Nanobody design against a bacterial EthD family reductase

Target, an EthD family reductase: MMKVVFLVKRRGDLTVEEYRQYSTDVHAPMVTGLPGLRRYVVNYSLALDESQAPAYDGLVELWFESAEAFQSAMASDAGQAAVADQANFLDTGQTVMLVVDEVSLLG

Starting nanobody (VHH), numbered sequentially along the chain: QVQLQESGGGLVQAGGSLRLSCAASGSNFSILRMGWYRQAPGKQRELVAVIVKGATYYADSVKGRFTISRDNAKNTVYLQMDSLRPEDTAVYYCNAVVRSSRLRSYWGQGTQVTVSS

All structures and binding outcomes described here came from a computer model and were not measured.

The first variant put asparagine in place of Arg99, in CDR3 of the binder. The starting design had no reliable binding pose, so the arginine had no known partners. Computed binding stayed about level, and the starting design remained the baseline, the design on which each variant was built and against which it was judged. The variant had no reliable pose either.

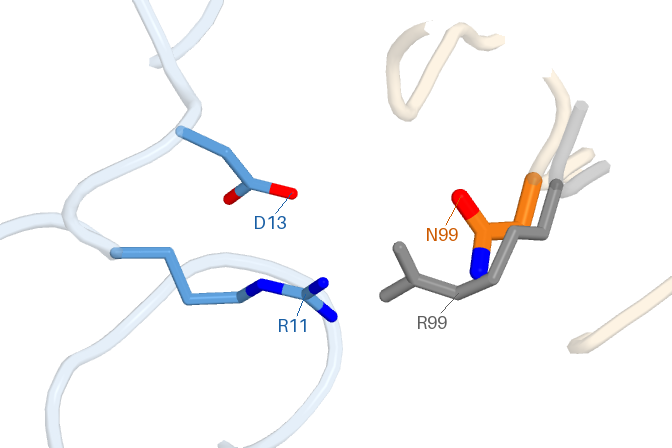
Asparagine in place of Arg99 near target Arg11 and Asp13, with the old side chain gray, the new one orange and target residues blue. Only one of the repeated predictions is pictured each time, with dashes for its possible hydrogen bonds; the discussion ignores those that don't recur across predictions.

Lysine was next tried in place of Ala55 in CDR2, again with no known contacts for the old residue. Computed binding went up, and this variant became the baseline. The complex could now be modelled, but Lys55 held no consistent contact with the target, leaving the gain unexplained.

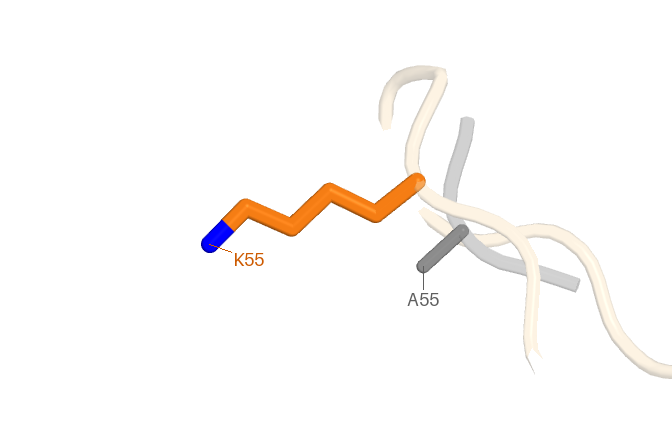
Lysine in place of Ala55, with no target residue near enough to be drawn.

Two substitutions came together: glutamine in place of Arg33 in CDR1, and isoleucine in place of Val50 in CDR2. Arg33 had lain against the target's Met30 and formed a salt bridge with its Asp85, while Val50 had grazed its Ala81. Predicted affinity was higher, and both were carried forward. Gln33 hydrogen-bonded to Asp85 and Asn88, and Ile50 rested on Ala81. The backbone of binder Tyr58 gained a hydrogen bond to target Asp77, although binder Tyr37 left target Val26. An amide that can both donate and accept hydrogen bonds may have suited the polar pair, and a larger hydrophobic group the alanine, but their contributions could not be separated.

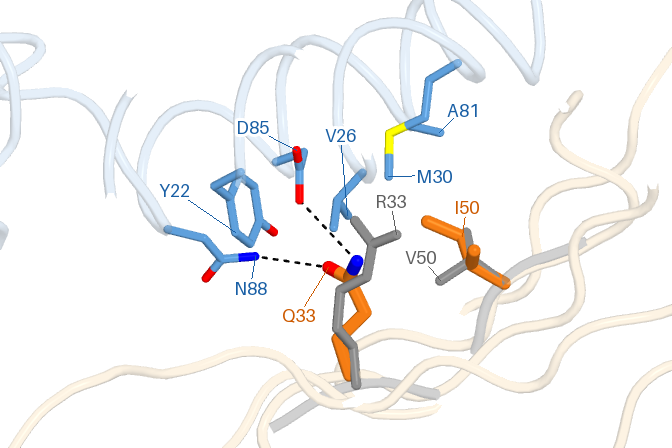
Glutamine in place of Arg33 and isoleucine in place of Val50, with target Tyr22, Val26, Met30, Ala81, Asp85 and Asn88.

Glutamine was then put in place of Leu103, a CDR3 residue that sat against target Asn88. The variant was far inferior by the score and was set aside. The model no longer settled on a pose, which suggested that the position needed a nonpolar side chain even though its partner was polar.

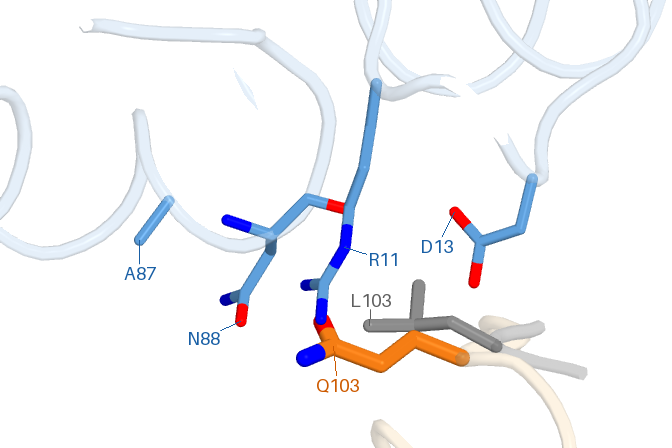
Glutamine in place of Leu103, overlaid on the baseline's pose, with target Arg11, Asp13, Ala87 and Asn88.

The neighboring Arg102 leaned on target Glu18 and formed a salt bridge with it. Lysine in its place was predicted to be harmless, with no real gain, so the arginine stayed. Lys102 kept both interactions, implying that either long, positive side chain could serve.

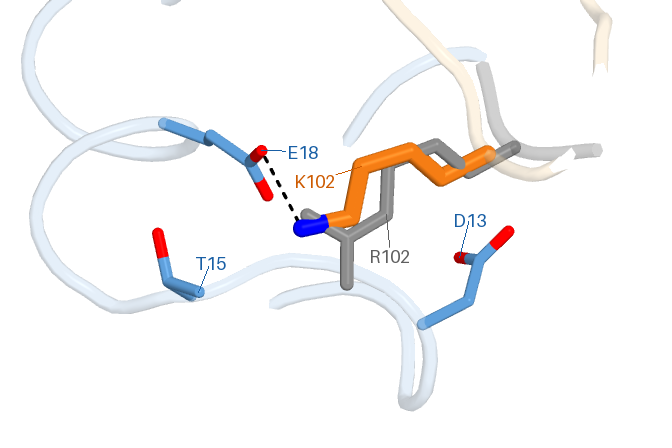
Lysine in place of Arg102, with target Asp13, Thr15 and Glu18.

Asparagine in place of Arg99 was tried again, now on a baseline in which the arginine lay close to another positive charge, the target's Arg11. Computed binding went down sharply, and Arg99 was kept. Asn99 made no lasting contact. Relieving a repulsion would be expected to help, so the contacts did not explain the loss, though attraction to the nearby target Asp13 may have mattered. The earlier neutral result had come from a design with no dependable pose to lose.

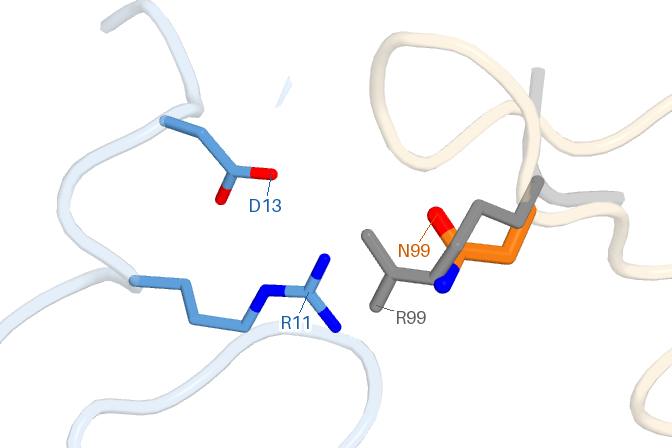
Asparagine in place of Arg99, with target Arg11 and Asp13.

In CDR2, leucine went in place of Tyr57, which lay across Asp77, Gln80 and Ala81 on a target helix. Predicted affinity was much lower, and the baseline was unchanged. No reliable pose remained. Hydrophobic character alone was apparently not enough to replace the flat tyrosine ring.

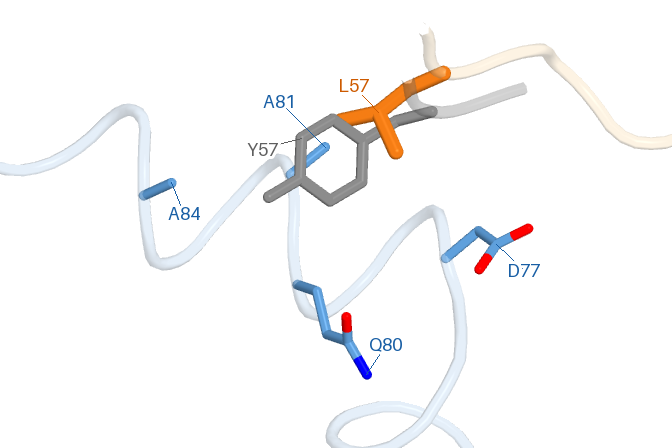
Leucine in place of Tyr57, with target Asp77, Gln80, Ala81 and Ala84.

Another CDR2 variant had isoleucine in place of Val52, which had no consistent contact with the target. Computed binding went up by a large margin, and the variant became the baseline. Ile52 nestled against target Ala81 and Ala84. Alanines one turn apart leave a low, nonpolar patch on a helix, and the extra carbon probably let the side chain reach it.

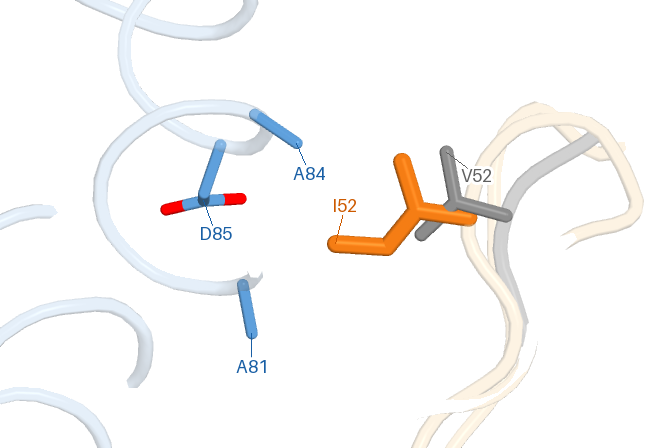
Isoleucine in place of Val52, with target Ala81, Ala84 and Asp85.

Histidine was tested in place of Tyr58, whose backbone hydrogen-bonded to target Asp77. Predicted affinity was about the same, and the substitution was not adopted. His58 kept that bond, as might be expected of a main-chain interaction. Binder Arg102 also gained a hydrogen bond to the backbone of target Asp13, without evident benefit.

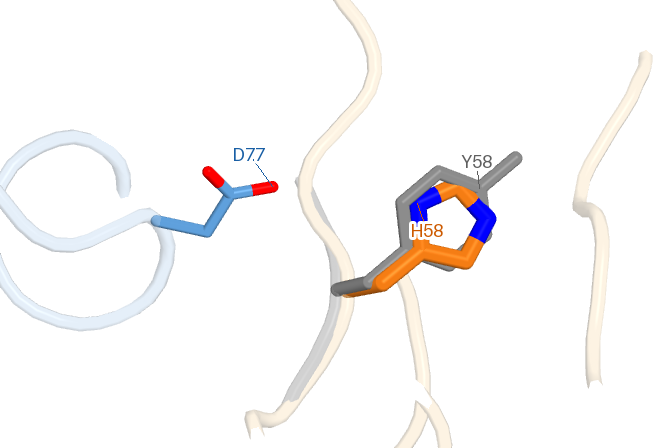
Histidine in place of Tyr58, with target Asp77.

Valine in place of Tyr57 was paired with histidine in place of Arg104 in CDR3. The tyrosine had covered target Asp77, Gln80 and Ala81, and the arginine had only brushed Glu18. The pair was predicted to be harmful and was dropped. Val57 touched Asp77 and Ala78, while His104 still brushed Glu18. Binder Tyr37, Leu47 and Ile52 gained packing on target Val26, Pro29 and Asp85, respectively. However, the backbone bond between Leu47 and Pro29 disappeared, as did the links from binder Tyr58 and Lys63 to Asp77. The smaller valine may have let the interface shift, though His104 could have contributed.

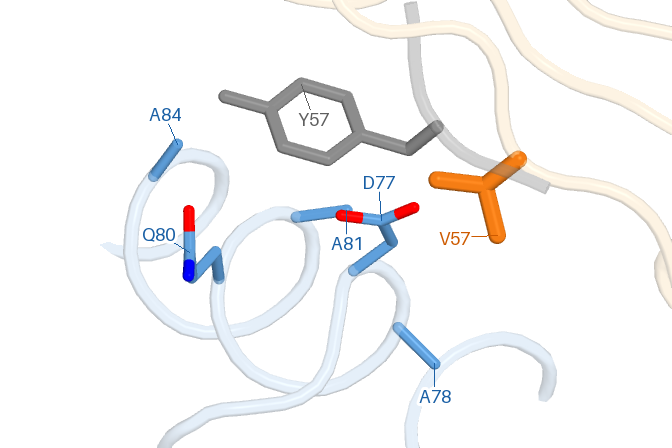
Valine in place of Tyr57, with target Asp77, Ala78, Gln80, Ala81 and Ala84.

Histidine in place of Tyr57 came with arginine in place of Ser105 in CDR3. The tyrosine had the same three partners, and the serine sat against target Tyr22. Computed binding went down steeply, so neither was kept. The variant had no dependable pose. A smaller ring at 57 or a bulky charge at 105 could each have been responsible.

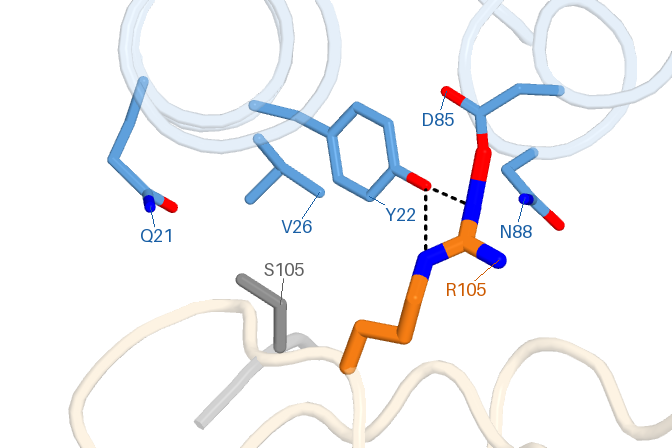
Arginine in place of Ser105, with target Gln21, Tyr22, Val26, Asp85 and Asn88.

A further variant had valine in place of Ile52 and leucine in place of Ser105. Ile52 had rested on target Ala81 and Ala84, and Ser105 on Tyr22. It was far inferior by the score, and the baseline held. Val52 reached only Ala84, while Leu105 touched Tyr22 and Val26. Binder Tyr37 and Ile50 gained packing on target Val26 and Met30, but binder Trp107 left Val26 and the Tyr58 bond to Asp77 was lost. Undoing the earlier gain at position 52 probably explained much of the drop, and the leucine's own effect remained uncertain.

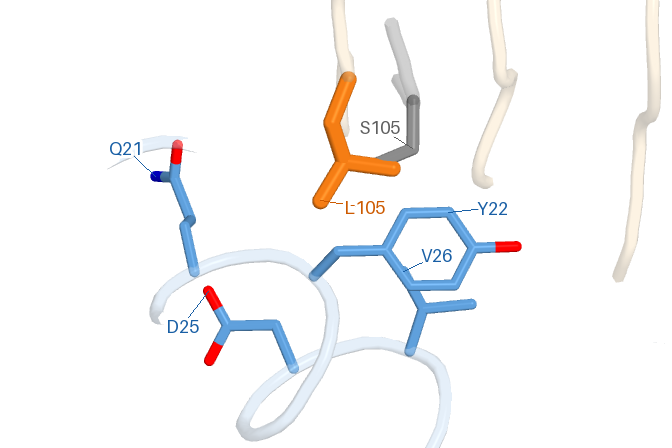
Leucine in place of Ser105, with target Gln21, Tyr22, Asp25 and Val26.

Alanine was put in place of Leu103, which in this baseline contacted both Tyr22 and Asn88 of the target. Predicted affinity was much lower, and leucine was retained. Ala103 merely grazed Glu18, and two salt bridges vanished, from binder Arg99 to target Asp13 and from binder Arg102 to target Glu18. The leucine's bulk seemed to anchor CDR3 and position its charged neighbors.

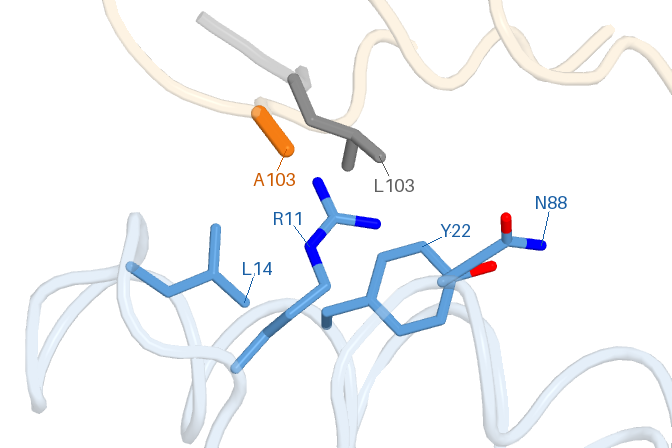
Alanine in place of Leu103, with target Arg11, Leu14, Tyr22 and Asn88.

Tryptophan in place of Tyr57 presented a larger ring to the tyrosine's partners, Asp77, Gln80 and Ala81. It was predicted to be very harmful and was discarded. Trp57 touched only Asp77. The bond between binder Leu47 and target Pro29 broke, and so did the salt bridge from Arg99 to Asp13. Binder Leu103 traded target Tyr22 for Arg11, and Arg102 bonded to the Asp13 backbone. Such distant changes suggested that a poorly fitting ring had shifted the whole nanobody.

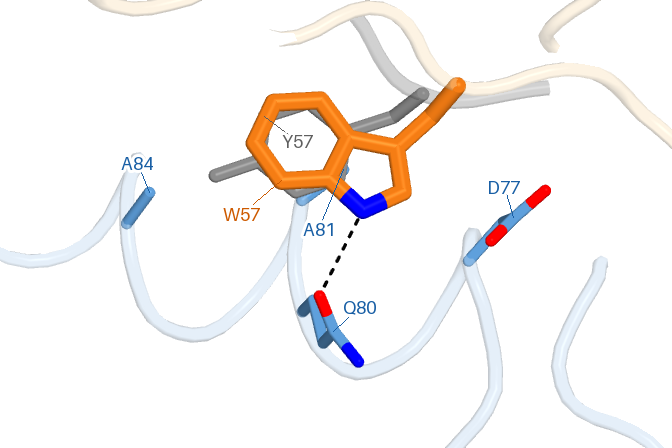
Tryptophan in place of Tyr57, with target Asp77, Gln80, Ala81 and Ala84.

Methionine was tried in place of Leu103, the residue against target Tyr22 and Asn88. Computed binding hardly moved, and the baseline kept leucine. Met103 preserved both contacts and added target Leu14. Taken with the glutamine and alanine results, this pointed to a need for both bulk and hydrophobicity, with some freedom of shape.

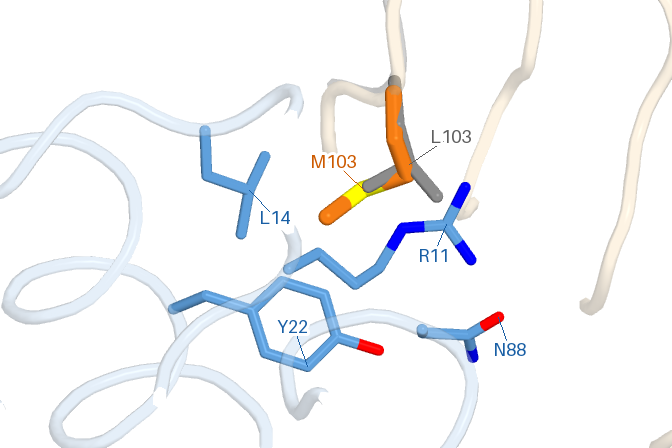
Methionine in place of Leu103, with target Arg11, Leu14, Tyr22 and Asn88.

Also in CDR3, proline went in place of Val97, which lay against target Tyr22. The variant was inferior by the score and was not carried forward. Pro97 still met Tyr22, but binder Leu103 lost target Asn88. Binder Leu32 picked up Asn88, Tyr37 reached target Met30, and the backbone of binder Arg45 bonded to target Thr32. Proline restricts the main chain and lacks an amide hydrogen, so it may have reshaped the loop at a cost these contacts did not repay.

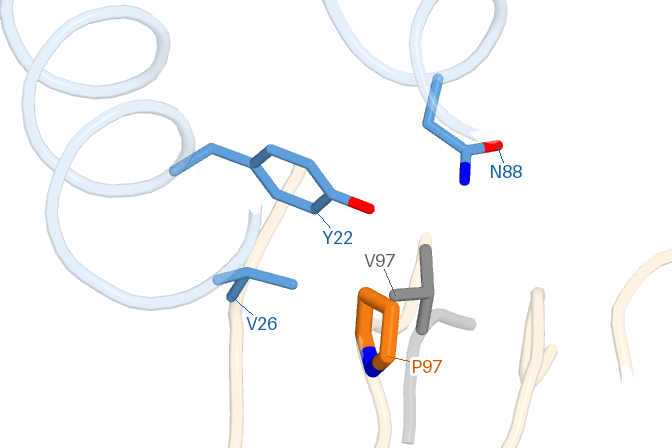
Proline in place of Val97, with target Tyr22, Val26 and Asn88.

Phenylalanine in place of Tyr58 removed the hydroxyl from a residue bonded through its backbone to target Asp77. The substitution was predicted to be neutral, and tyrosine stayed. Phe58 made the same bond, which agreed with the histidine result in suggesting that the type of ring mattered little.

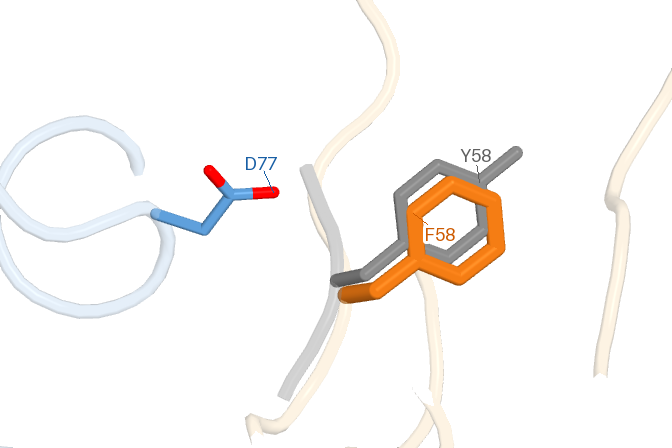
Phenylalanine in place of Tyr58, with target Asp77.

Glutamine was introduced in place of both Leu32 in CDR1 and Ile50 in CDR2. In this baseline Leu32 lightly touched target Asn88, and Ile50 lightly touched Met30 and Ala81. Predicted affinity was far lower, and both were rejected. Gln32 had no stable partner, while Gln50 kept the same faint contacts. Binder Leu103 moved from target Tyr22 to Arg11, and Arg102 bonded to the Asp13 backbone. A polar amide beside methionine and alanine may have been costly, or Leu32 may have supported the loops, but neither substitution was tested alone.

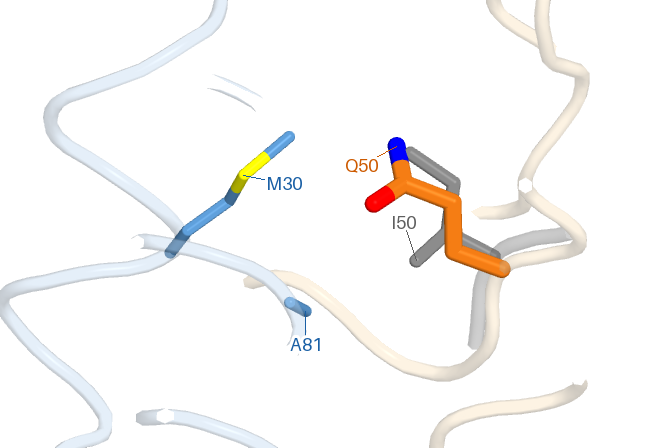
Glutamine in place of Ile50, with target Met30 and Ala81.

Aspartate was put in place of Tyr57, the ring lying on target Asp77, Gln80 and Ala81. Computed binding went down heavily, and the tyrosine was kept. The model found no reliable pose. The substitution probably both removed the ring's packing and set a negative charge beside Asp77.

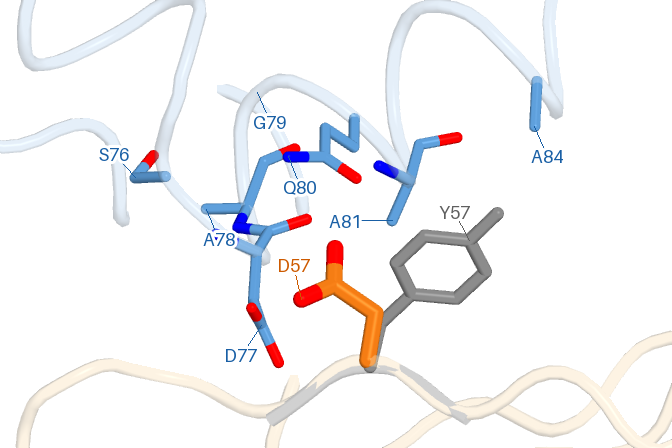
Aspartate in place of Tyr57, overlaid on the baseline's pose, with target Ser76 through Ala81 and Ala84.

The best design overall was the baseline established by isoleucine in place of Val52, which also carried Gln33, Ile50 and Lys55. Its predicted affinity was far higher than that of the starting design, and its interface was modelled with confidence.

Final nanobody: QVQLQESGGGLVQAGGSLRLSCAASGSNFSILQMGWYRQAPGKQRELVAIIIKGKTYYADSVKGRFTISRDNAKNTVYLQMDSLRPEDTAVYYCNAVVRSSRLRSYWGQGTQVTVSS

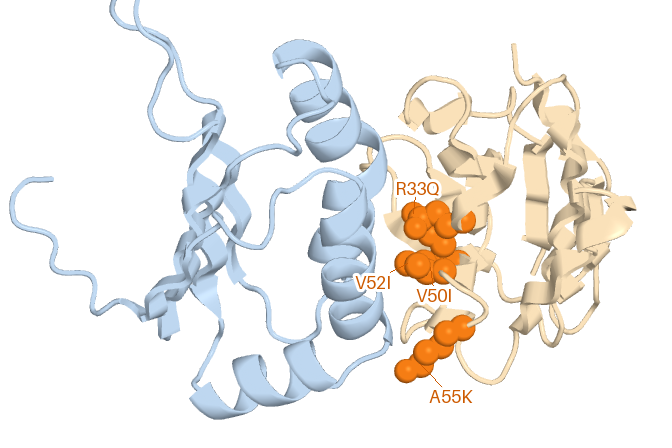
The whole final complex, with the target pale blue, the binder pale orange and the side chains that differ from the start as orange spheres.

The predictions favored a close fit between CDR2 and the target helix bearing Asp77, Gln80, Ala81 and Ala84. Isoleucine at binder position 52 covered the two alanines, and tyrosine at 57 outperformed every variant that replaced it, whether with a smaller, larger or charged residue. Lys55 hydrogen-bonded to Gln80 in the final model, and Lys63 formed a salt bridge with Asp77. Position 58 worked through its backbone and accepted histidine or phenylalanine. Gln33 hydrogen-bonded to target Tyr22, Asp85 and Asn88, although its benefit was seen only together with the hydrophobic Ile50.

In CDR3, the model preferred a sizeable nonpolar residue at 103, leucine or methionine, against target Tyr22 and Asn88, with Val97 and Ser105 also meeting Tyr22. It favored positive charges facing the target's acids: arginine at 99 for Asp13, despite the nearby Arg11, and arginine or lysine at 102 for Glu18. The framework residues Tyr37, Leu47 and Trp107 completed the interface along target Asp25, Val26, Pro29 and Met30.

The predictions argued against replacing Tyr57, shortening Ile52, putting a small or polar residue at 103, asparagine at 99 or proline at 97. Larger residues at 105 and glutamines at 32 and 50 were suspect, but only on evidence from paired substitutions. New contacts elsewhere generally did not make up for disturbing the anchors in CDR2 and CDR3.